Designing a minibinder against a Clostridium ESAT-6-like protein

Target, the ESAT-6-like protein: MDFSVDPCKLREAEALYKESIDTLEDARIAINNSLKELREESWEGKTKDRFFDVVYLDWDKGLGEHIKKIEFLRCILSKVADKMETIESQGEAFGDRL

Starting binder: DFLEFLEEAAESASSEEMFFIFLHALLFFLLAGDEEGMREVYRMYMEYAEDEEEKKIMKKLYKTVLEVMKKKEKKKKKKQ

Predicted complex (target, then binder):
């Protein structure tokens, strides 16, 4: 198998993960605001109090944990890209001295 | 096919499970920037869902997620 991985492609993937994290955070905030508005407008819907107080809160916590997992993967990509760039730089420096 | 997976899940899931599976599907298409896919997820949910209060909530959230997608598209055009 080819062991050389293009660090530019890793940086592109890292940027996509970062964009995805930002988008999910924006969606999370927007969803929370819309549910707050809906709850304030629809208090007569008392059969849904469990939905707002328990089920949605569990979902929101789960989404936050999912975003943290994506951030962890982004960090791994960043560190791998750092290592690959270091290896390439060391190879180039060695070749320059020959 | 992802939409076929959603349909199969909708037939076997509880009302709460179906709601959150479809909400995650909206977020999937948000990340893909695929408005048509997002619309199909919403249409399928409204076809299979039976709880009117959950449908009301999903309608609001669909519009919310779509607005997030549209705002992201506008920001990209401004930077270019």
């Amino acid at each position: 198998m080819d062991f050389s991985v293009d660090p530019c492609k890793l940086r592109e993937a890292e940027a996509l993960y970062k964009e995805s994290i930002d988008t999910l955070e924006d969606a999370r905030i927007a969803i929370n605001n819309s549910l707050k508005e809906l709850r304030e407008e629809s208090w007569e819907g008392k059969t849904k109090d469990r939905f707002f107080d328990v089920v949605y809160l569990d979902w929101d916590k789960g989404l936050g944990e999912h975003i943290k997992k994506i951030e962890f993967l982004r960090c791994i990509l960043s560190k791998v890209a750092d290592k690959m760039e270091t290896i390439e730089s060391q190879g180039e420096a060695f070749g320059d001295r020959l | 096919d992802f939409l076929e997976f959603l349909e199969e899940a909708a037939e076997s899931a509880s009302s709460e499970e179906m709601f959150f599976i479809f909400l995650h599907a909206l977020l999937f298409f948000l990340l893909a920037g695929d408005e048509e896919g997002m619309r199909e997820v919403y249409r399928m949910y409204m076809e299979y869902a039976e709880d009117e209060e959950e449908k009301k909530i999903m309608k609001k959230l669909y519009k919310t997620v779509l607005e997030v997608m549209k705002k992201k598209e506008k920001k990209k055009k401004k930077k270019q």

None of these binders has been made or assayed, so every structure and binding effect is a prediction.

Problem 1. The template, meaning the best design so far, is the starting binder. In its helix 4, Glu54 grazes target Lys48, and Leu61 rests on target Ile31 and Leu35. What do p.Glu54Gln and p.Leu61Ile do? Solution. The mutant is predicted to bind more weakly. Ile61 keeps both partners and Gln54 brushes target Phe51, but binder Asp51 loses its salt bridge to target Lys48. Less negative charge near that lysine may contribute.

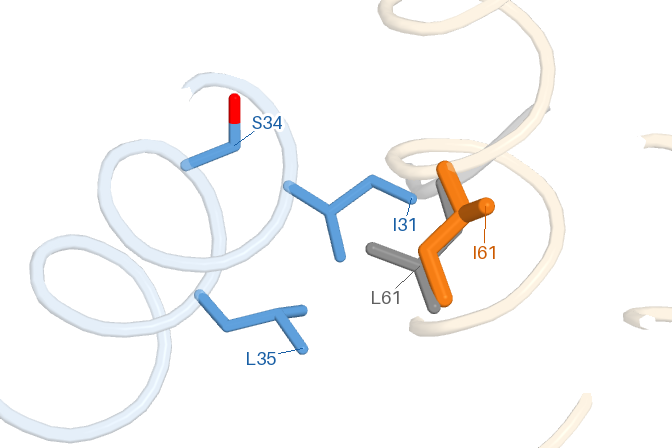
p.Leu61Ile near target Ile31 and Leu35, with the old side chain gray, the new one orange and target residues blue. Only one of the repeated predictions is pictured each time, with dashes for its possible hydrogen bonds; a bond that most other predictions lack is treated as absent in the text.

Problem 2. Also in helix 4, Glu53 lies against target Lys48, while Lys72 touches target Thr23 and pairs with Asp26. How do p.Glu53Phe and p.Lys72Arg fare? Solution. Predicted binding is tighter, and this mutant becomes the template. Phe53 nestles among target Trp43, Lys48, Phe51 and Phe52. Arg72 bridges target Glu19 and Asp26 and hydrogen-bonds to Thr23. A ring among aromatics and a guanidinium between acids could both help.

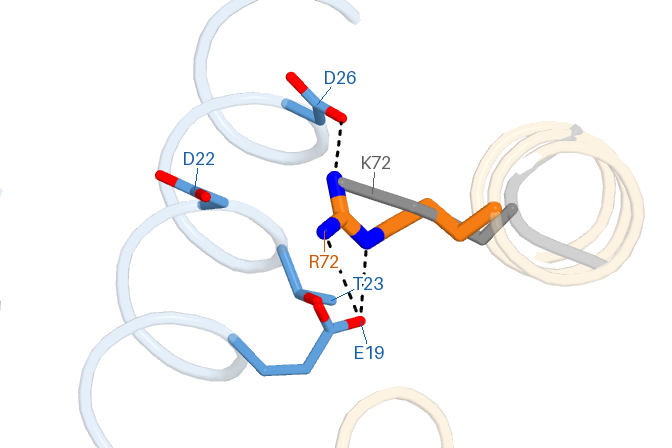
p.Lys72Arg near target Glu19, Thr23 and Asp26.

Problem 3. In binder helix 2, Phe20 covers target Phe51, Val55 and Trp59; Leu23 and His24 also meet Trp59, the histidine with a hydrogen bond. What follows from p.Phe20Ser, p.Leu23Gly and p.His24Tyr? Solution. The mutant is predicted to bind better, and all three replacements are carried forward. Tyr24 lies against target Trp59 and Leu63 and hydrogen-bonds to their backbone. Ser20 makes a backbone hydrogen bond with Trp59, which Gly23 only skims. Smaller neighbors may let the tyrosine settle in.

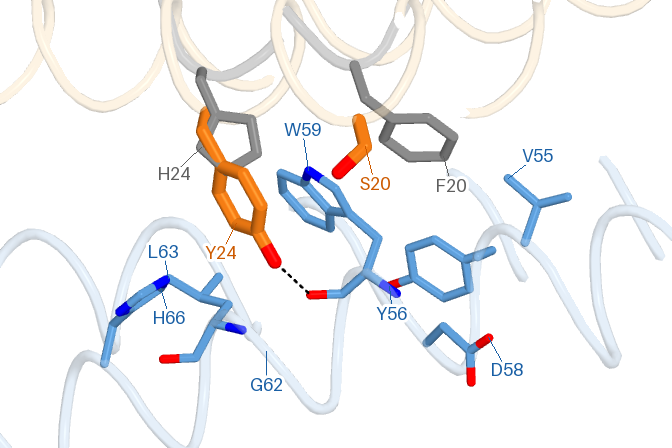
p.His24Tyr and p.Phe20Ser around target Trp59 and Leu63.

Problem 4. Binder Tyr24 holds target Trp59 and Leu63, Leu31 contacts target Ser20, Thr23 and Leu24, and Val68 meets target Ala27. What about p.Tyr24Ile, p.Leu31Gln and p.Val68Arg? Solution. This mutant is predicted to bind far worse, and no reliable bound arrangement emerges. Losing the tyrosine's hydrogen bonds while making two nonpolar contacts polar is a plausible cause.

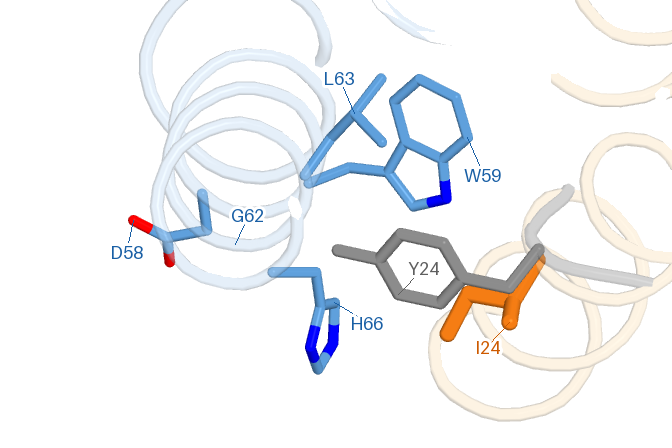
p.Tyr24Ile, overlaid on the template's pose, near target Trp59 and Leu63.

Problem 5. Binder Phe19 leans on target Phe51. Thr64 sits against target Ala30, Ile31 and Ser34, hydrogen-bonding to the serine. How do p.Phe19Asn and p.Thr64Tyr affect binding? Solution. Much weaker binding is predicted, with the binder's placement uncertain. Tyrosine may be too large so close to the target helix, and asparagine gives up an aromatic contact.

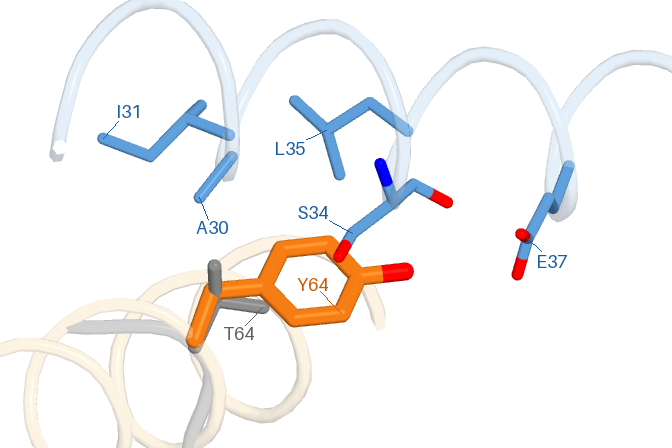
p.Thr64Tyr, overlaid on the template's pose, near target Ala30, Ile31 and Ser34.

Problem 6. In binder helix 2, Glu16 pairs with target Arg50, Tyr24 grips target Trp59 and Leu63, and Leu30 touches target Thr23. What comes of p.Glu16Ala, p.Tyr24Asn and p.Leu30Thr? Solution. The mutant is predicted to bind worse. Ala16 cannot form the salt bridge, Asn24 keeps only a hydrogen bond to Trp59, and Thr30 hardly reaches Thr23. Each shortening may cost something.

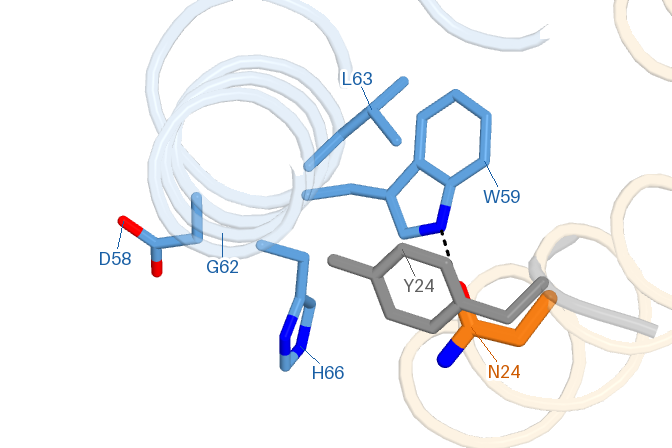
p.Tyr24Asn near target Trp59 and Leu63.

Problem 7. Binder Leu30 rests on target Thr23, and Lys60 on target Ser34 and Leu35. What happens with p.Leu30Arg and p.Lys60Leu? Solution. The prediction is for much weaker binding. Both new residues keep the old partners, although binder Ile57 loses target Phe52 and Val68 loses target Ala27. The contacts do not explain so large a drop.

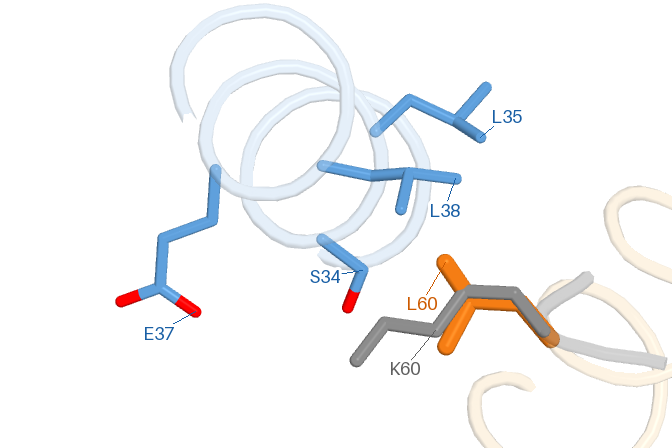
p.Lys60Leu near target Ser34 and Leu35.

Problem 8. In binder helix 4, Phe53 occupies the target's aromatic cluster, Ile57 contacts target Leu35, Leu38, Phe51 and Phe52, and Thr64 hydrogen-bonds to target Ser34. How does a mutant with p.Phe53Met, p.Ile57Leu and p.Thr64Ser compare? Solution. It is predicted to bind far more weakly. Met53 retains only target Trp43, Leu57 trades Leu35 for Trp43, and Ser64 lets go of Ser34. Shape evidently matters even when chemistry is similar.

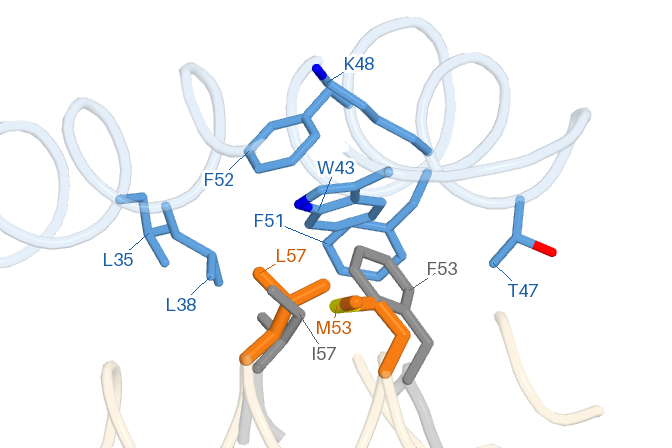
p.Ile57Leu and p.Phe53Met among target Leu35, Trp43, Phe51 and Phe52.

Problem 9. Binder Leu31 meets target Ser20, Thr23 and Leu24, Phe53 sits among the target's aromatics, and Arg72 bridges target Glu19 and Asp26. What do p.Leu31Phe, p.Phe53Tyr and p.Arg72Glu do? Solution. Predicted binding is far worse. Phe31 loses Thr23, and Tyr53 loses target Phe51. Glu72 forfeits both salt bridges and puts negative charge beside Asp26, so repulsion probably contributes.

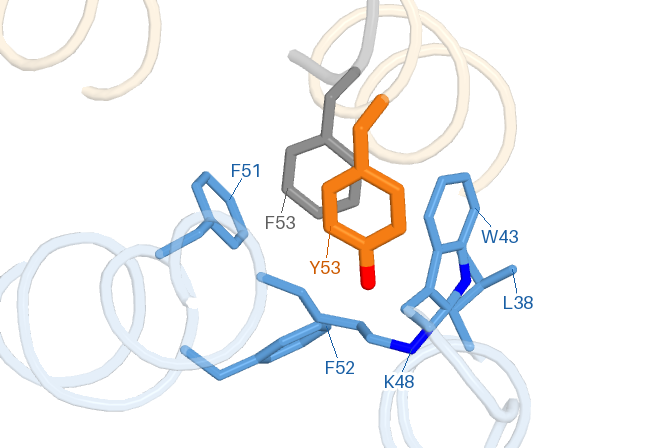
p.Phe53Tyr near target Trp43, Lys48, Phe51 and Phe52.

Problem 10. Binder Ser20 makes a backbone hydrogen bond with target Trp59, and Leu27 fits against target Leu24, Trp59 and Leu63. What is the effect of p.Ser20Ile and p.Leu27Tyr? Solution. The mutant is predicted to bind much more weakly. Ile20 touches target Val55 but lacks the hydrogen bond, while Tyr27 adds target Ala27 and Ile31. The extra bulk may displace the binder, whose Thr64 loses packing against target Ser34.

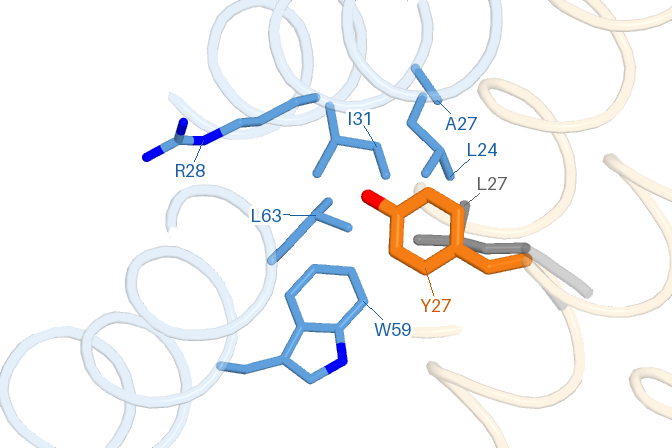
p.Leu27Tyr near target Leu24, Ile31, Trp59 and Leu63.

Problem 11. Binder Leu61 now touches only target Ile31, and Arg72 pairs with target Glu19 and Asp26. How do p.Leu61Phe and p.Arg72Lys fare? Solution. Predicted binding is about the same, and the template stays. Phe61 also reaches target Leu35, Tyr56 and Trp59, while Lys72 keeps just the Asp26 bridge. A gain may offset a loss, or neither may matter much.

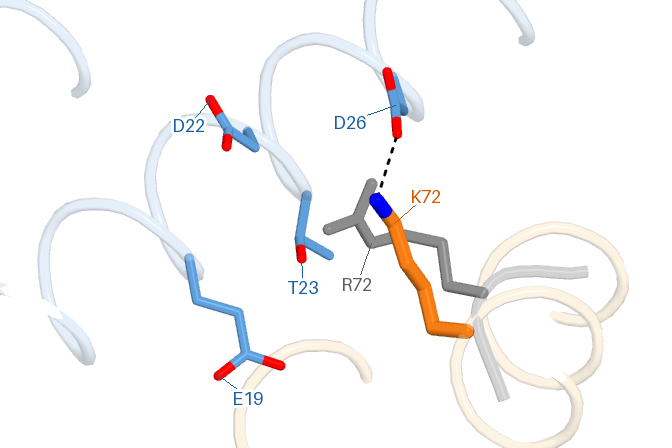
p.Arg72Lys near target Glu19, Thr23 and Asp26.

Problem 12. Binder Phe19 contacts target Phe51, and Gly23 scarcely meets target Trp59. What results from p.Phe19Trp and p.Gly23Trp? Solution. The mutant is predicted to bind more weakly. Trp19 keeps Phe51, and Trp23 spreads over target Ile31, Leu35, Phe51, Tyr56 and Trp59. However, binder Ser20 loses its hydrogen bond and Tyr24 its packing on target Leu63, suggesting that the bulk props helix 2 away.

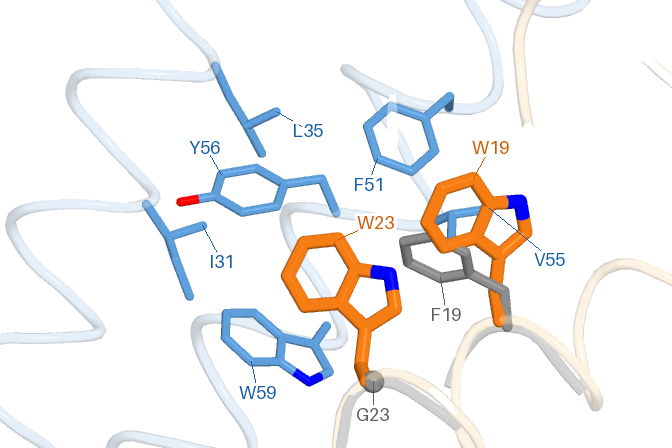
p.Gly23Trp and p.Phe19Trp near target Phe51, Tyr56 and Trp59.

Problem 13. Binder Tyr24 and Leu27 both lie against target Trp59 and Leu63, and Leu27 also meets target Leu24. What about p.Tyr24His and p.Leu27Met? Solution. Worse binding is predicted. Met27 preserves the leucine's partners, but His24 only rests on Trp59, without the backbone hydrogen bonds. The shorter ring is the likelier cause, though it is not tested alone.

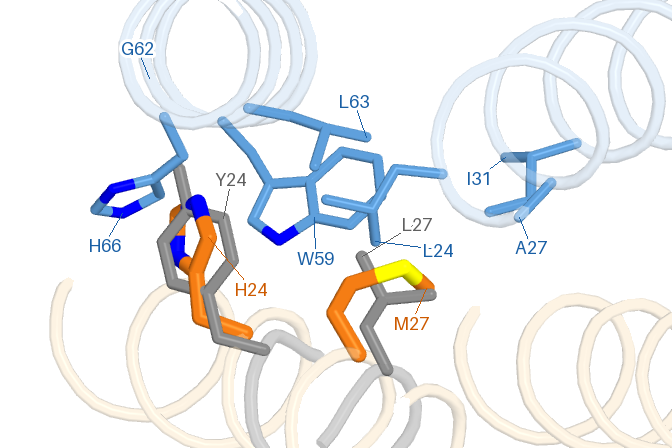
p.Leu27Met and p.Tyr24His near target Leu24, Trp59 and Leu63.

Problem 14. Binder Lys60 lies along target Ser34 and Leu35, and Arg72 spans target Glu19 and Asp26. What follows from p.Lys60Ser and p.Arg72His? Solution. The mutant is predicted to bind about as tightly as the template, which is retained. Ser60 hydrogen-bonds to Ser34 and His72 to Asp26, while binder Lys71 gains a salt bridge to Asp26. These polar contacts may compensate.

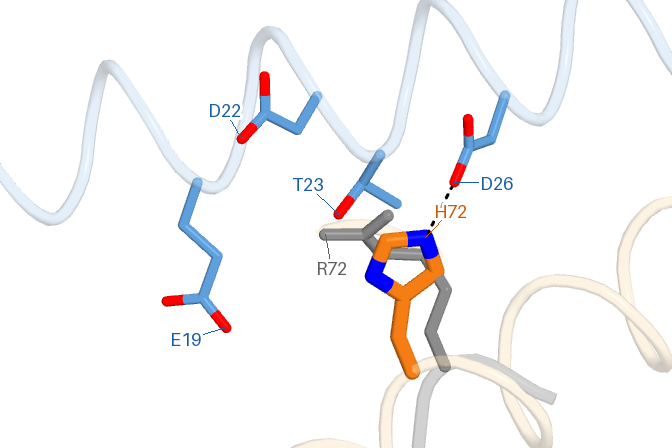
p.Arg72His near target Thr23 and Asp26.

Problem 15. Binder Gly23 skims target Trp59, while Tyr24 hydrogen-bonds to the backbone of Trp59 and Leu63. How do p.Gly23Asn and p.Tyr24Ile compare? Solution. Binding is predicted to weaken. Asn23 contacts Trp59, but Ile24 hardly does, and binder Ser20 loses its hydrogen bond. Isoleucine has neither tyrosine's reach nor its hydroxyl, which probably matters.

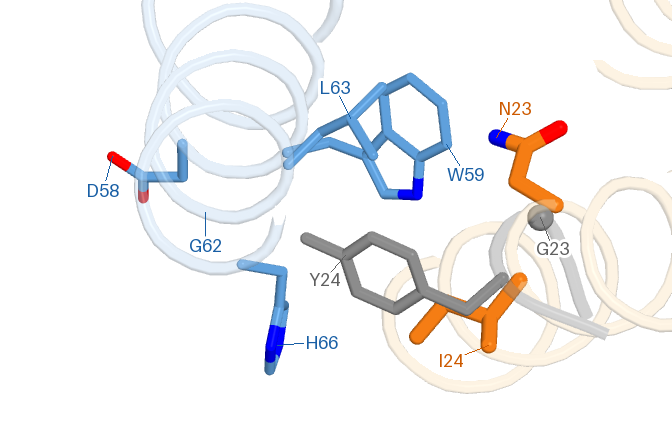
p.Tyr24Ile and p.Gly23Asn near target Trp59 and Leu63.

Problem 16. Binder Leu31 touches target Ser20, Thr23 and Leu24, and Thr64 touches target Ala30, Ile31 and Ser34. What do p.Leu31Ile and p.Thr64Trp do? Solution. The mutant is predicted to bind far worse, with no dependable model of the complex. As with tyrosine earlier, a large ring at binder position 64 may not fit, although Ile31 could share the blame.

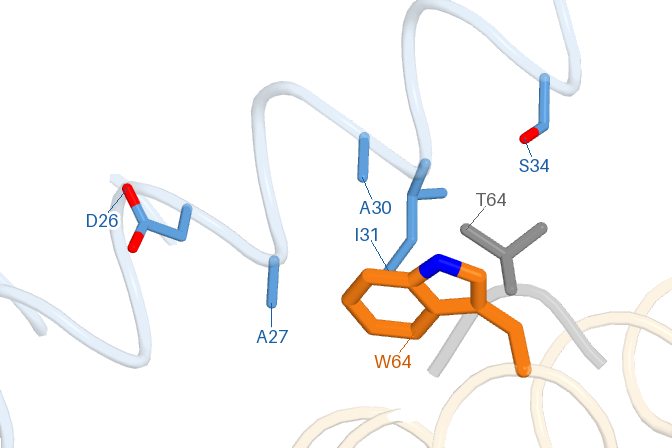
p.Thr64Trp, overlaid on the template's pose, near target Ala30, Ile31 and Ser34.

Problem 17. Binder Glu16 pairs with target Arg50, Tyr24 holds target Trp59 and Leu63, and Arg72 pairs with target Glu19 and Asp26. What comes of p.Glu16Gln, p.Tyr24Gln and p.Arg72Asn? Solution. Far weaker binding is predicted. Gln16 keeps only target Val55, Gln24 brushes Trp59 and His66, and Asn72 merely hydrogen-bonds to target Thr23. Neutral amides cannot form the salt bridges, and the losses probably add up.

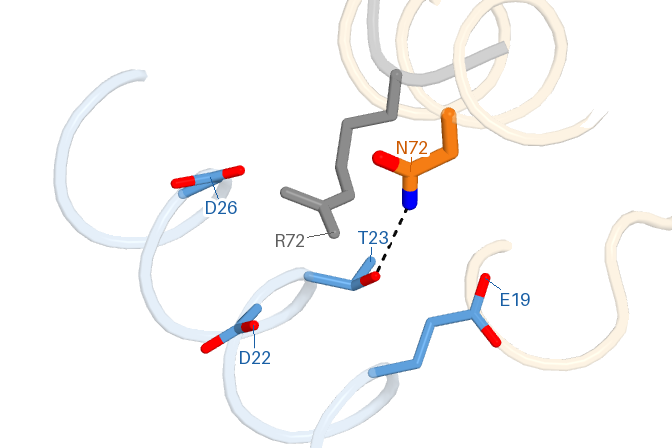
p.Arg72Asn near target Glu19, Thr23 and Asp26.

Problem 18. Binder Tyr24 rests on target Trp59 and Leu63, Phe53 in the target's aromatic cluster, and Val65 on target Ile31. How do p.Tyr24Glu, p.Phe53Leu and p.Val65Ala fare? Solution. This mutant is predicted to bind much worse. Glu24 just grazes Trp59, Leu53 misses target Phe51 and Phe52, and Ala65 has no lasting contact. Packing thins at three sites, a likely cause.

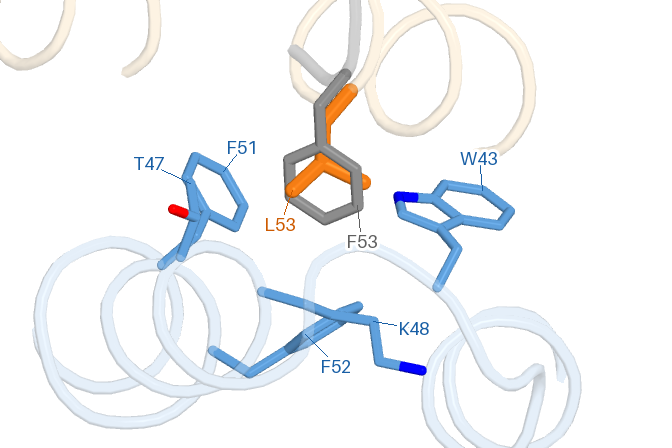
p.Phe53Leu near target Trp43, Lys48, Phe51 and Phe52.

Problem 19. In binder helix 2, Glu16 pairs with target Arg50 and touches Val55, while Phe28 has no lasting target contact. What happens with p.Glu16Asp and p.Phe28Glu? Solution. The mutant is predicted to bind more tightly and becomes the template. Asp16 keeps both partners, and Glu28 likewise stays clear of the target. The contacts leave the gain unexplained.

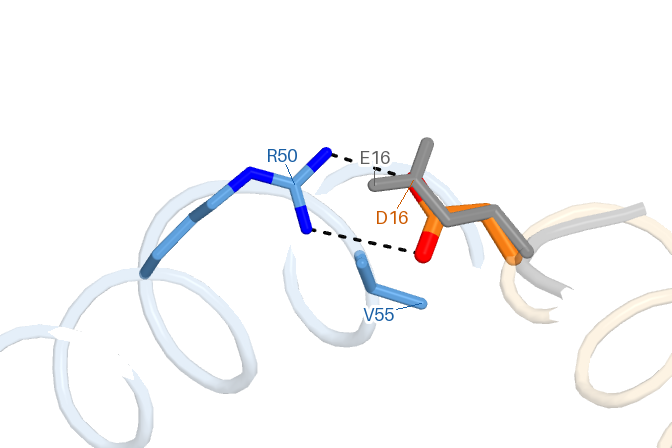
p.Glu16Asp near target Arg50 and Val55.

This last template is the best design overall, predicted to bind far better than the start, with a confidently modelled interface. It carries p.Glu16Asp, p.Phe20Ser, p.Leu23Gly, p.His24Tyr, p.Phe28Glu, p.Glu53Phe and p.Lys72Arg.

Final binder: DFLEFLEEAAESASSDEMFSIFGYALLEFLLAGDEEGMREVYRMYMEYAEDEFEKKIMKKLYKTVLEVMKKREKKKKKKQ

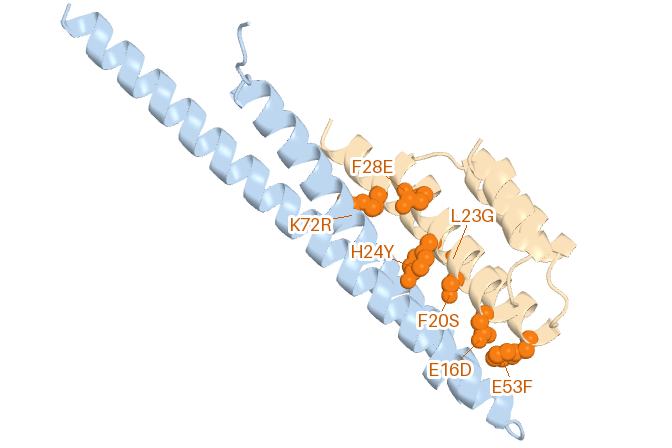
The final complex, with the target pale blue, the binder pale orange and side chains that differ from the start as orange spheres.

Because replacements always come in groups, single-position lessons are inferences. On binder helix 2, the predictions favor Tyr24 and Leu27 against target Trp59 and Leu63, small residues at 20 and 23, Phe19 on target Phe51, leucines at 30 and 31 near target Thr23, and an acid at 16 facing target Arg50. On helix 4, they favor Phe53 and Ile57 against the target's aromatics, and compact Thr64, Val65 and Val68 along target Ala27 to Ser34. Arg72 suits target Glu19 and Asp26, though mutants with lysine or histidine there hold level.

The predictions argue against large rings at binder positions 23, 27 and 64, an acid at 72, and giving up Tyr24 or Phe53. Extra contacts appear to be a poor trade when they disturb this close fit.